# Side-chain changes in a minibinder against a DUF1330 domain-containing protein

The binder covers a largely helical surface of a DUF1330 domain-containing protein from Pseudomonadota, where a hydrophobic patch is bordered by polar and charged side chains. All structures and outcomes here are computational predictions, not laboratory measurements.

Target sequence: MEEKLEPSENQLAKLISLSIETPLAVLNLFEFNTMANYQSGDPEYATSASEISGQEAFNLYGDVAGKTIEDLGGRVVMQAPTEQILIGNEAANWHAAAIMYFPSRGAFLQMMSDANFQRASRHRKAALKNHYMIHLNGEAFKN

Starting binder sequence: SNNLTGTENEILQAAIKATQLKVMVYKIFIFRYEAKGKGYEDKVKAYKELLAKAQKLLAKLEAMQ

Co-folded model of the target and the binder:
Amino acid sequence: MEEKLEPSENQLAKLISLSIETPLAVLNLFEFNTMANYQSGDPEYATSASEISGQEAFNLYGDVAGKTIEDLGGRVVMQAPTEQILIGNEAANWHAAAIMYFPSRGAFLQMMSDANFQRASRHRKAALKNHYMIHLNGEAFKN
Amino acid sequence: SNNLTGTENEILQAAIKATQLKVMVYKIFIFRYEAKGKGYEDKVKAYKELLAKAQKLLAKLEAMQ
């Protein structure tokens, strides 16, 4: 696997192989860096702007992502900090979970291709030590 | 202007959707490979050429609606 914080080519190919017209939901598990870890290509790198927590960097990403989701007809179904791993490998260190809904897989792909969303992803990558995004059938989340 | 039949319009809409999907996918890969930098310049160039071609096709298809 080449990518830790982006879908692999195979993962994206599988997503694209499904109907782009049907609803999509994603379950996210997030592990935050203690401090934001911007990369040398990021404007924040080696500046005072990078001297923020992982959570603070994630909030910068979340402001853009939340607006993009709403503009595409989607919604944040839930988001919450974790309290514990009640069942499973406790060595995992998930700090938060969130579920997002999109009216179609096409809308999700449109978000991924959006220039504002793409630029904001530097904050997500700086914020996260680990990230699972689990693709769910979105029909159960339609209102 | 154009008097498309129902079948012709269905084919046109399918082509528009397939081309829109290509545009989105090319933009995703361009951003990813630009971020990776060294060693990916040929991939970036290839996807930018594909993107330009898909965007031209999309504009032509949308004009037929």
């Amino acid at each position: 696997m080449e990518e830790k914080l982006e879908p692999s080519e195979n993962q994206l190919a599988k997503l694209i192989s499904l109907s782009i017209e049907t609803p999509l939901a994603v379950l996210n598990l997030f592990e935050f860096n203690t401090m934001a870890n911007y990369q040398s290509g990021d404007p924040e790198y080696a500046t005072s702007a990078s001297e923020i927590s992982g959570q603070e960097a994630f909030n910068l990403y979340g402001d853009v992502a939340g607006k993009t989701i709403e503009d595409l007809g989607g919604r944040v179904v839930m988001q919450a900090p974790t309290e514990q791993i009640l069942i499973g490998n406790e060595a995992a260190n998930w700090h938060a979970a969130a579920i997002m809904y999109f009216p179609s897989r096409g809308a999700f792909l449109q978000m991924m291709s959006d220039a504002n969303f793409q630029r904001a992803s530097r904050h997500r990558k700086a914020a996260l030590k680990n990230h699972y995004m689990i693709h769910l059938n979105g029909e159960a989340f339609k209102n | 202007s154009n008097n498309l039949t129902g079948t012709e319009n269905e084919i046109l809409q399918a082509a528009i959707k397939a081309t829109q999907l290509k545009v989105m996918v090319y933009k995703i890969f361009i951003f990813r490979y630009e971020a990776k930098g060294k060693g990916y310049e040929d991939k970036v160039k290839a996807y930018k050429e594909l993107l330009a071609k898909a965007q031209k096709l999309l504009a032509k298809l949308e004009a037929m609606q």

Target residues L12, I16, I20, L109 and M112 form the hydrophobic patch. Around it lie the acidic E3, E6, E9 and E21, the polar Q110, S113 and Q118, and the basic K125. The 65-residue binder meets this surface mainly with its first helix. Each variant is made from, and compared with, the working design, meaning the best design so far.

## The binding face of the first helix

The first variant changes I to H at position 28, where the isoleucine rests against target M112 and S113. It is predicted to bind worse and is set aside. The model cannot place it reliably on the target, so its contacts are unknown. A flat, polar imidazole is probably a poor substitute for a branched hydrocarbon beside methionine.

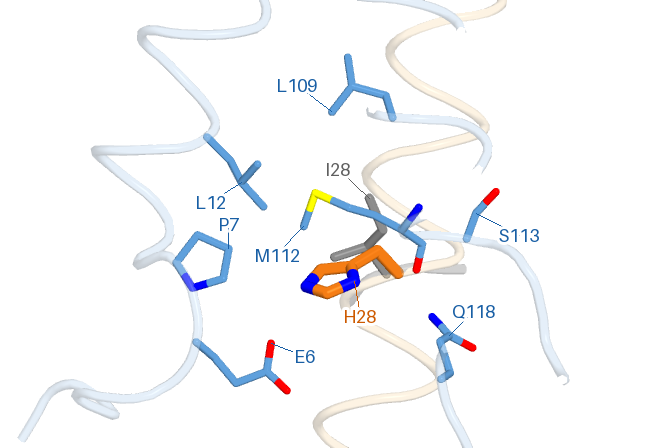
The I to H change at position 28 near target L12, M112 and S113, with the old side chain in gray, the new one in orange and target residues in blue, as in all close-ups. Dashes in these pictures mark polar contacts in a single prediction; some don't hold up in repeat predictions, and the text doesn't count them.

The next variant combines K to L at position 17, V to M at 25, K to R at 27 and K to G at 36. Binder K17 and K36 form salt bridges with target E21 and E3, respectively, while V25 touches I16. Binder K27 lies against target S113 and has a backbone hydrogen bond with Q118. Predicted affinity decreases, and no dependable binding arrangement emerges. Removing the salt-bridging lysines may contribute, but no change is isolated.

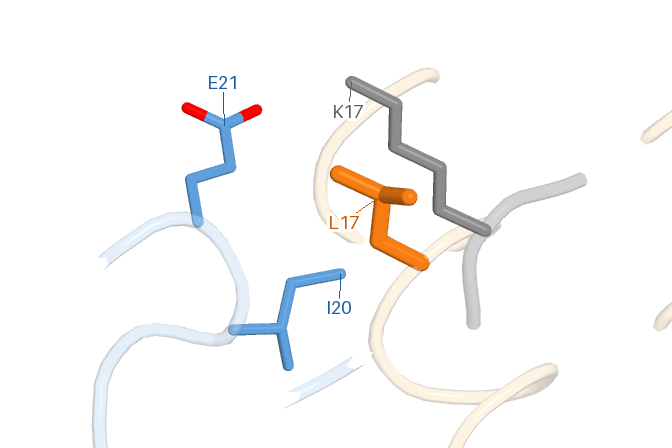
The K to L change at position 17, with target I20 and E21.

At position 31, F is changed to T, removing a ring that leans on target Q118. This variant is a poorer predicted binder, and its position on the target is uncertain. Threonine's low helix propensity could play a part, but there are no contacts from which to judge.

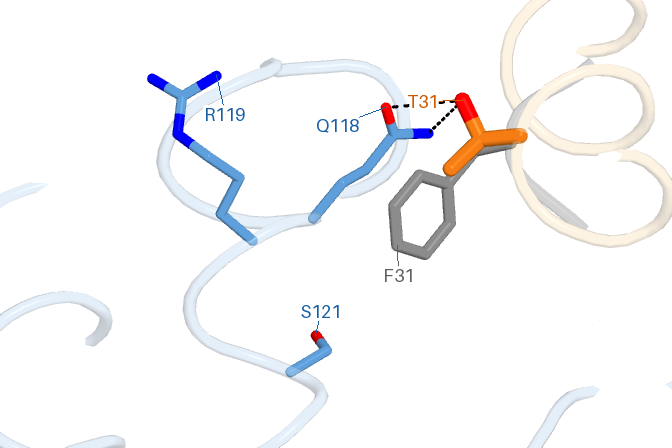
The F to T change at position 31, with target Q118, R119 and S121.

## Positions around the main contact patch

Binder E10 has no persistent contact with the target. When E is changed to A at position 10, the design is predicted to bind better and becomes the working design. The alanine makes no lasting contact either, and binder F29 loses its contact with target E9, so the contacts do not explain the gain. Alanine may steady the helix, or removing a negative charge may suit a site bordered by glutamates.

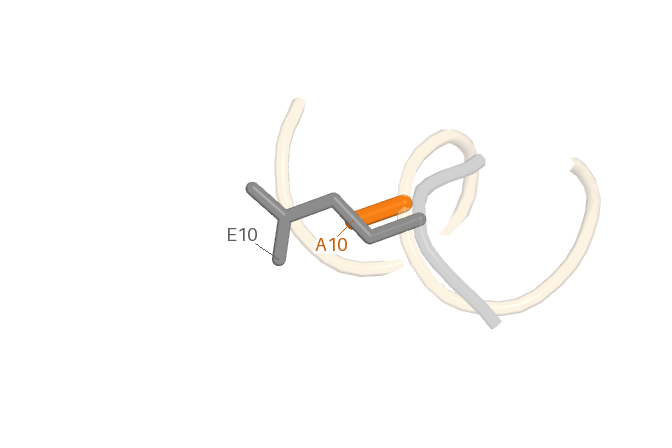
The E to A change at position 10, with no target residue near enough to be drawn.

In the second helix, K is changed to R at position 43, where the lysine only grazes target E9. Predicted affinity is essentially unchanged, and lysine is retained. The arginine does form a salt bridge with E9, but the cost of desolvating and ordering the pair may offset its attraction.

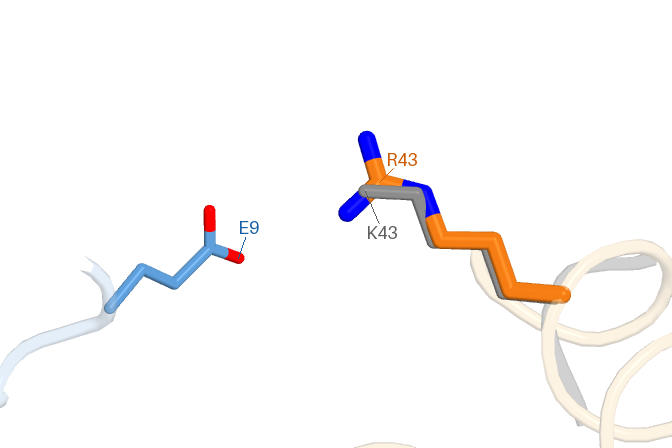
The K to R change at position 43, with target E9.

## The middle of the first helix and its neighbours

Binder M24 lies across target L109, Q110 and S113. Changing M to G at position 24 is predicted to be severely damaging, and the model finds no reliable way to seat the variant. Glycine removes the whole side chain and tends to loosen helices, so both packing and backbone stability probably suffer.

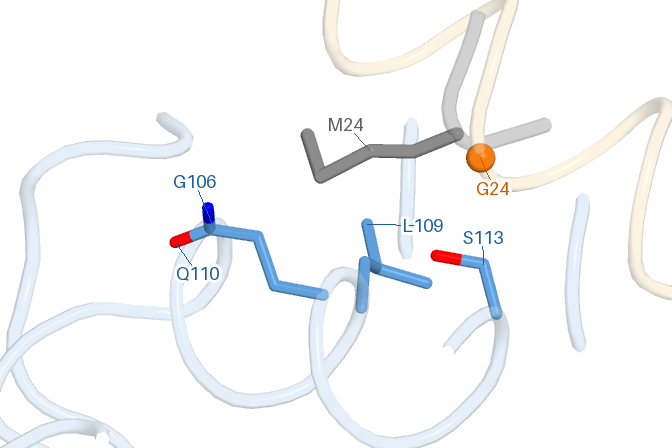
The M to G change at position 24, with target G106, L109, Q110 and S113.

Another variant changes F to Q at position 31, again replacing the ring beside target Q118. The modelled interface deteriorates, and the change is dropped. The glutamine keeps the contact with Q118 and adds a hydrogen bond to it. Binder K17, L21 and M24 gain contacts with target I20, L109 and G106, respectively, while K27 loses its contact with S113. This shift suggests that the helix settles differently, although it does not clearly explain the decline.

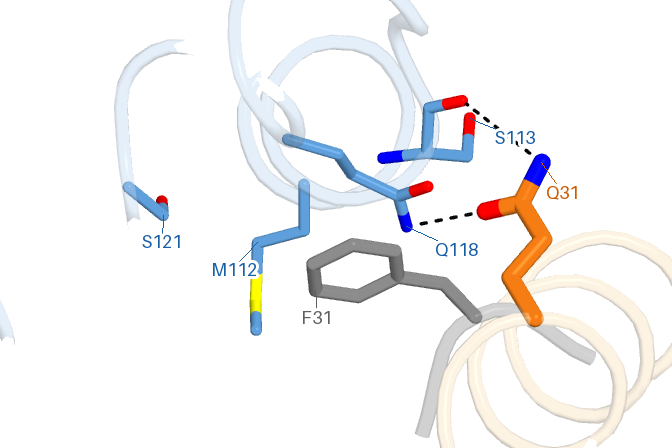
The F to Q change at position 31, with target M112, S113, Q118 and S121.

M to L at position 24 is then combined with V to I at 25, F to M at 31 and R to K at 32. Binder M24 covers target L109, Q110 and S113, V25 touches I16, F31 touches Q118, and R32 hydrogen-bonds to the backbone of P7. The variant is predicted to bind far worse, with no trustworthy placement. Each change preserves broad chemical character, which suggests that side-chain shape matters too, though none can be singled out.

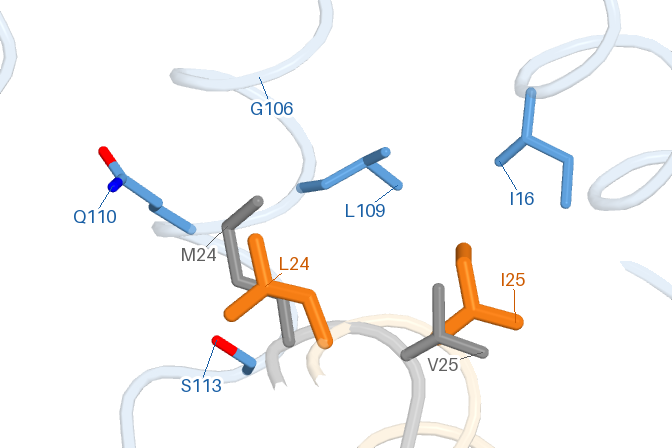
The M to L and V to I changes at positions 24 and 25, with target I16, G106, L109, Q110 and S113.

Changing I to Q at position 28 replaces the hydrocarbon against target M112 and S113 with an amide. Predicted affinity decreases sharply, and the binding arrangement is unresolved. As with histidine, the likely problem is a polar group in a place suited to nonpolar packing.

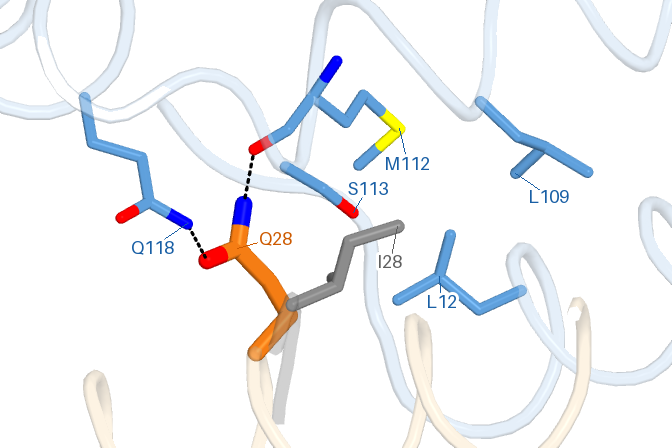
The I to Q change at position 28, with target L12, L109, M112, S113 and Q118.

At position 32, R is changed to Q, replacing the side chain that hydrogen-bonds to the backbone of target P7. The modelled interface improves, and this change is carried forward. The glutamine rests against target E6 instead. Elsewhere, binder F31 gains contact with target S121, Y33 settles against E9, and K43 forms a salt bridge with E9. The shorter side chain may let this end of the binder sit more snugly.

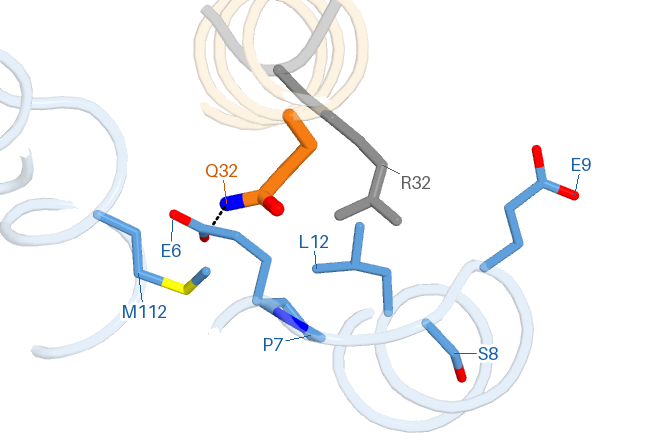
The R to Q change at position 32, with target E6, P7, S8, E9, L12 and M112.

M to L at position 24 is next made alone, at the contact with target L109, Q110 and S113. The result is a poorer predicted binder, so methionine stays. Leucine still touches L109 and Q110 but misses S113. The backbone hydrogen bond between binder K27 and target Q118 disappears, as does the salt bridge from K36 to E3. Methionine's longer, unbranched chain probably spans this surface better.

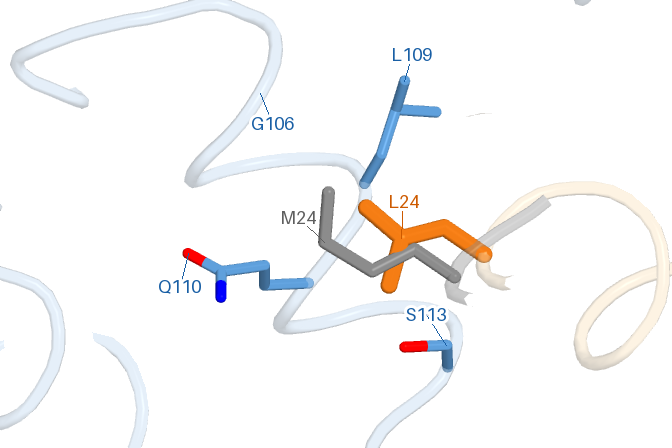
The M to L change at position 24, with target G106, L109, Q110 and S113.

The following variant changes K to Q at position 27, I to N at 28, F to D at 29 and Y to H at 33. In the working design, K27 contacts target S113 and Q118, I28 touches L12, M112 and S113, F29 touches L12, and Y33 lies against and hydrogen-bonds to E9. This is a much poorer predicted binder, which the model cannot position with confidence. Polar groups at 28 and 29 plausibly disrupt the packing around target L12, but the individual effects are not separated.

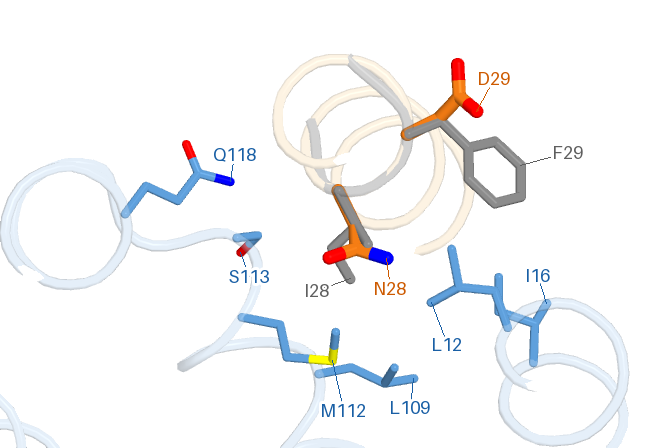
The I to N and F to D changes at positions 28 and 29, laid onto the working design's pose, with target L12, I16, L109, M112, S113 and Q118.

## The rim near target Q118 and K125

Here I to K at position 11 is combined with Q to K at 20, F to N at 31 and A to D at 35. Binder I11 and Q20 have no lasting target contacts, F31 touches target Q118 and S121, and A35 just brushes K125. The combination is predicted to be advantageous and becomes the working design.

Neither new lysine holds a target contact, and N31 touches only Q118. Binder D35 lies against target K125 and forms a salt bridge with it, though it also approaches the like-charged E6. Binder Q32 gains a hydrogen bond to the backbone of target P7, and K36 loses its salt bridge with E3. No single change can be credited, but a ring at position 31 appears dispensable in this setting.

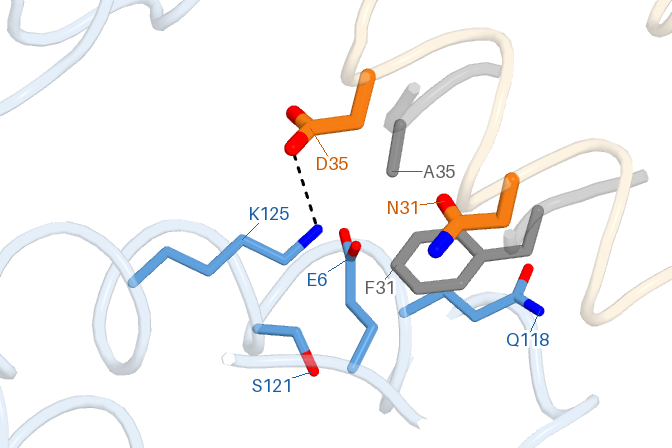
The F to N and A to D changes at positions 31 and 35, with target E6, Q118, S121 and K125.

Changing D to G at position 35 removes the carboxylate that pairs with target K125 and sits near E6. The change is predicted to be tolerated, without a gain, and aspartate is kept. Glycine makes no persistent contact, so the salt bridge seems to add little overall, perhaps because repulsion from E6 cancels it.

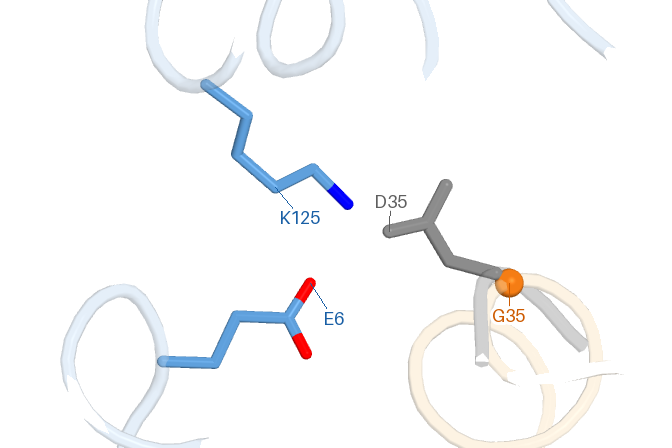
The D to G change at position 35, with target E6 and K125.

A further variant changes K to T at position 17, K to E at 27, Q to M at 32 and D to E at 35. Beforehand, K17 pairs with target E21, K27 contacts S113 and Q118, Q32 touches E6 and hydrogen-bonds to the P7 backbone, and D35 pairs with K125. The modelled interface deteriorates greatly.

Binder T17 only skims target I20, and E27 scarcely reaches S113 and Q118. Binder M32 touches E6 and P7 without a hydrogen bond, E35 keeps the K125 salt bridge, and V25 regains contact with I16. The lost polar interactions and the more negative charge near an acidic rim are plausible causes, but cannot be told apart.

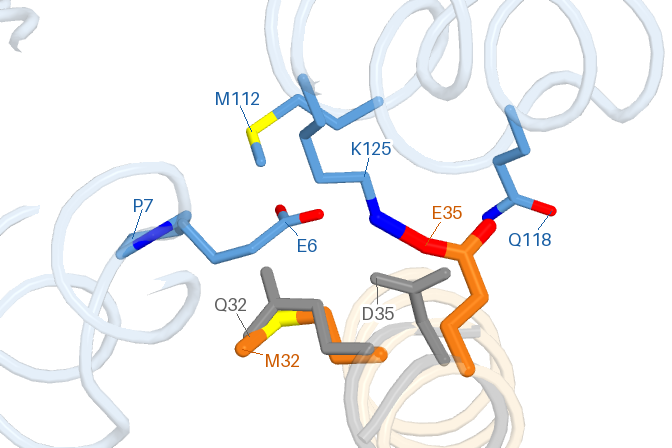
The D to E and Q to M changes at positions 35 and 32, with target E6, P7, M112, Q118 and K125.

At position 31, N is changed to A, shortening the side chain that touches target Q118. Predicted affinity stays about the same, and asparagine is retained. Alanine still reaches Q118, suggesting that the amide adds little here.

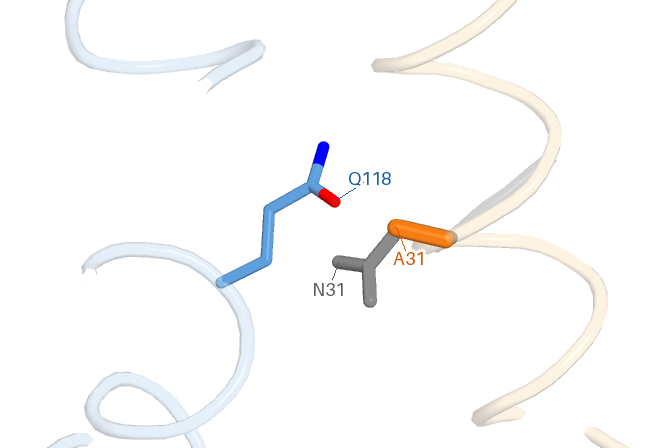
The N to A change at position 31, with target Q118.

## The resulting design and the target's preferences

The best design carries E to A at position 10, I to K at 11, Q to K at 20, F to N at 31, R to Q at 32 and A to D at 35. It is predicted to bind far better than the starting design, and its interface is modelled with confidence. Binder K43 and Y47, from the second helix, join Y33 in polar contacts with target E9.

Final binder sequence: SNNLTGTENAKLQAAIKATKLKVMVYKIFINQYEDKGKGYEDKVKAYKELLAKAQKLLAKLEAMQ

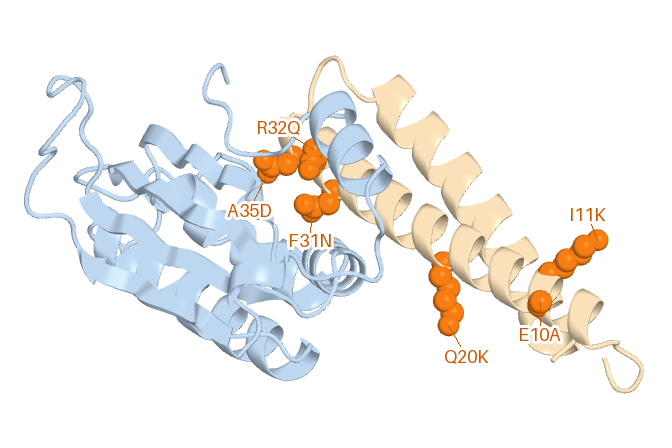
The whole final complex, with the target in pale blue, the binder in pale orange and side chains that differ from the start as orange spheres.

The predictions favor a helix that lays nonpolar side chains on the target's hydrophobic patch. The clearest preferences are methionine at binder position 24, spanning target L109, Q110 and S113, and isoleucine at 28, against L12, M112 and S113. Binder L21 and F29 extend this face over target I16, I20 and L12, though neither is changed alone.

At the rim, the predictions favor glutamine over arginine at position 32, and away from the contacts, alanine over glutamate at 10. Binder K17, K27 and Y33 are reasonable to keep for their contacts with target E21, Q118 and E9, but are changed only in combinations. Position 31 depends on context: threonine and glutamine fare worse than phenylalanine early on, whereas asparagine and alanine both serve later. Salt bridges from positions 35 and 43 bring no clear predicted gain in the single changes that probe them. The main changes to avoid are polar side chains at position 28 and shortening or removing the methionine side chain at 24.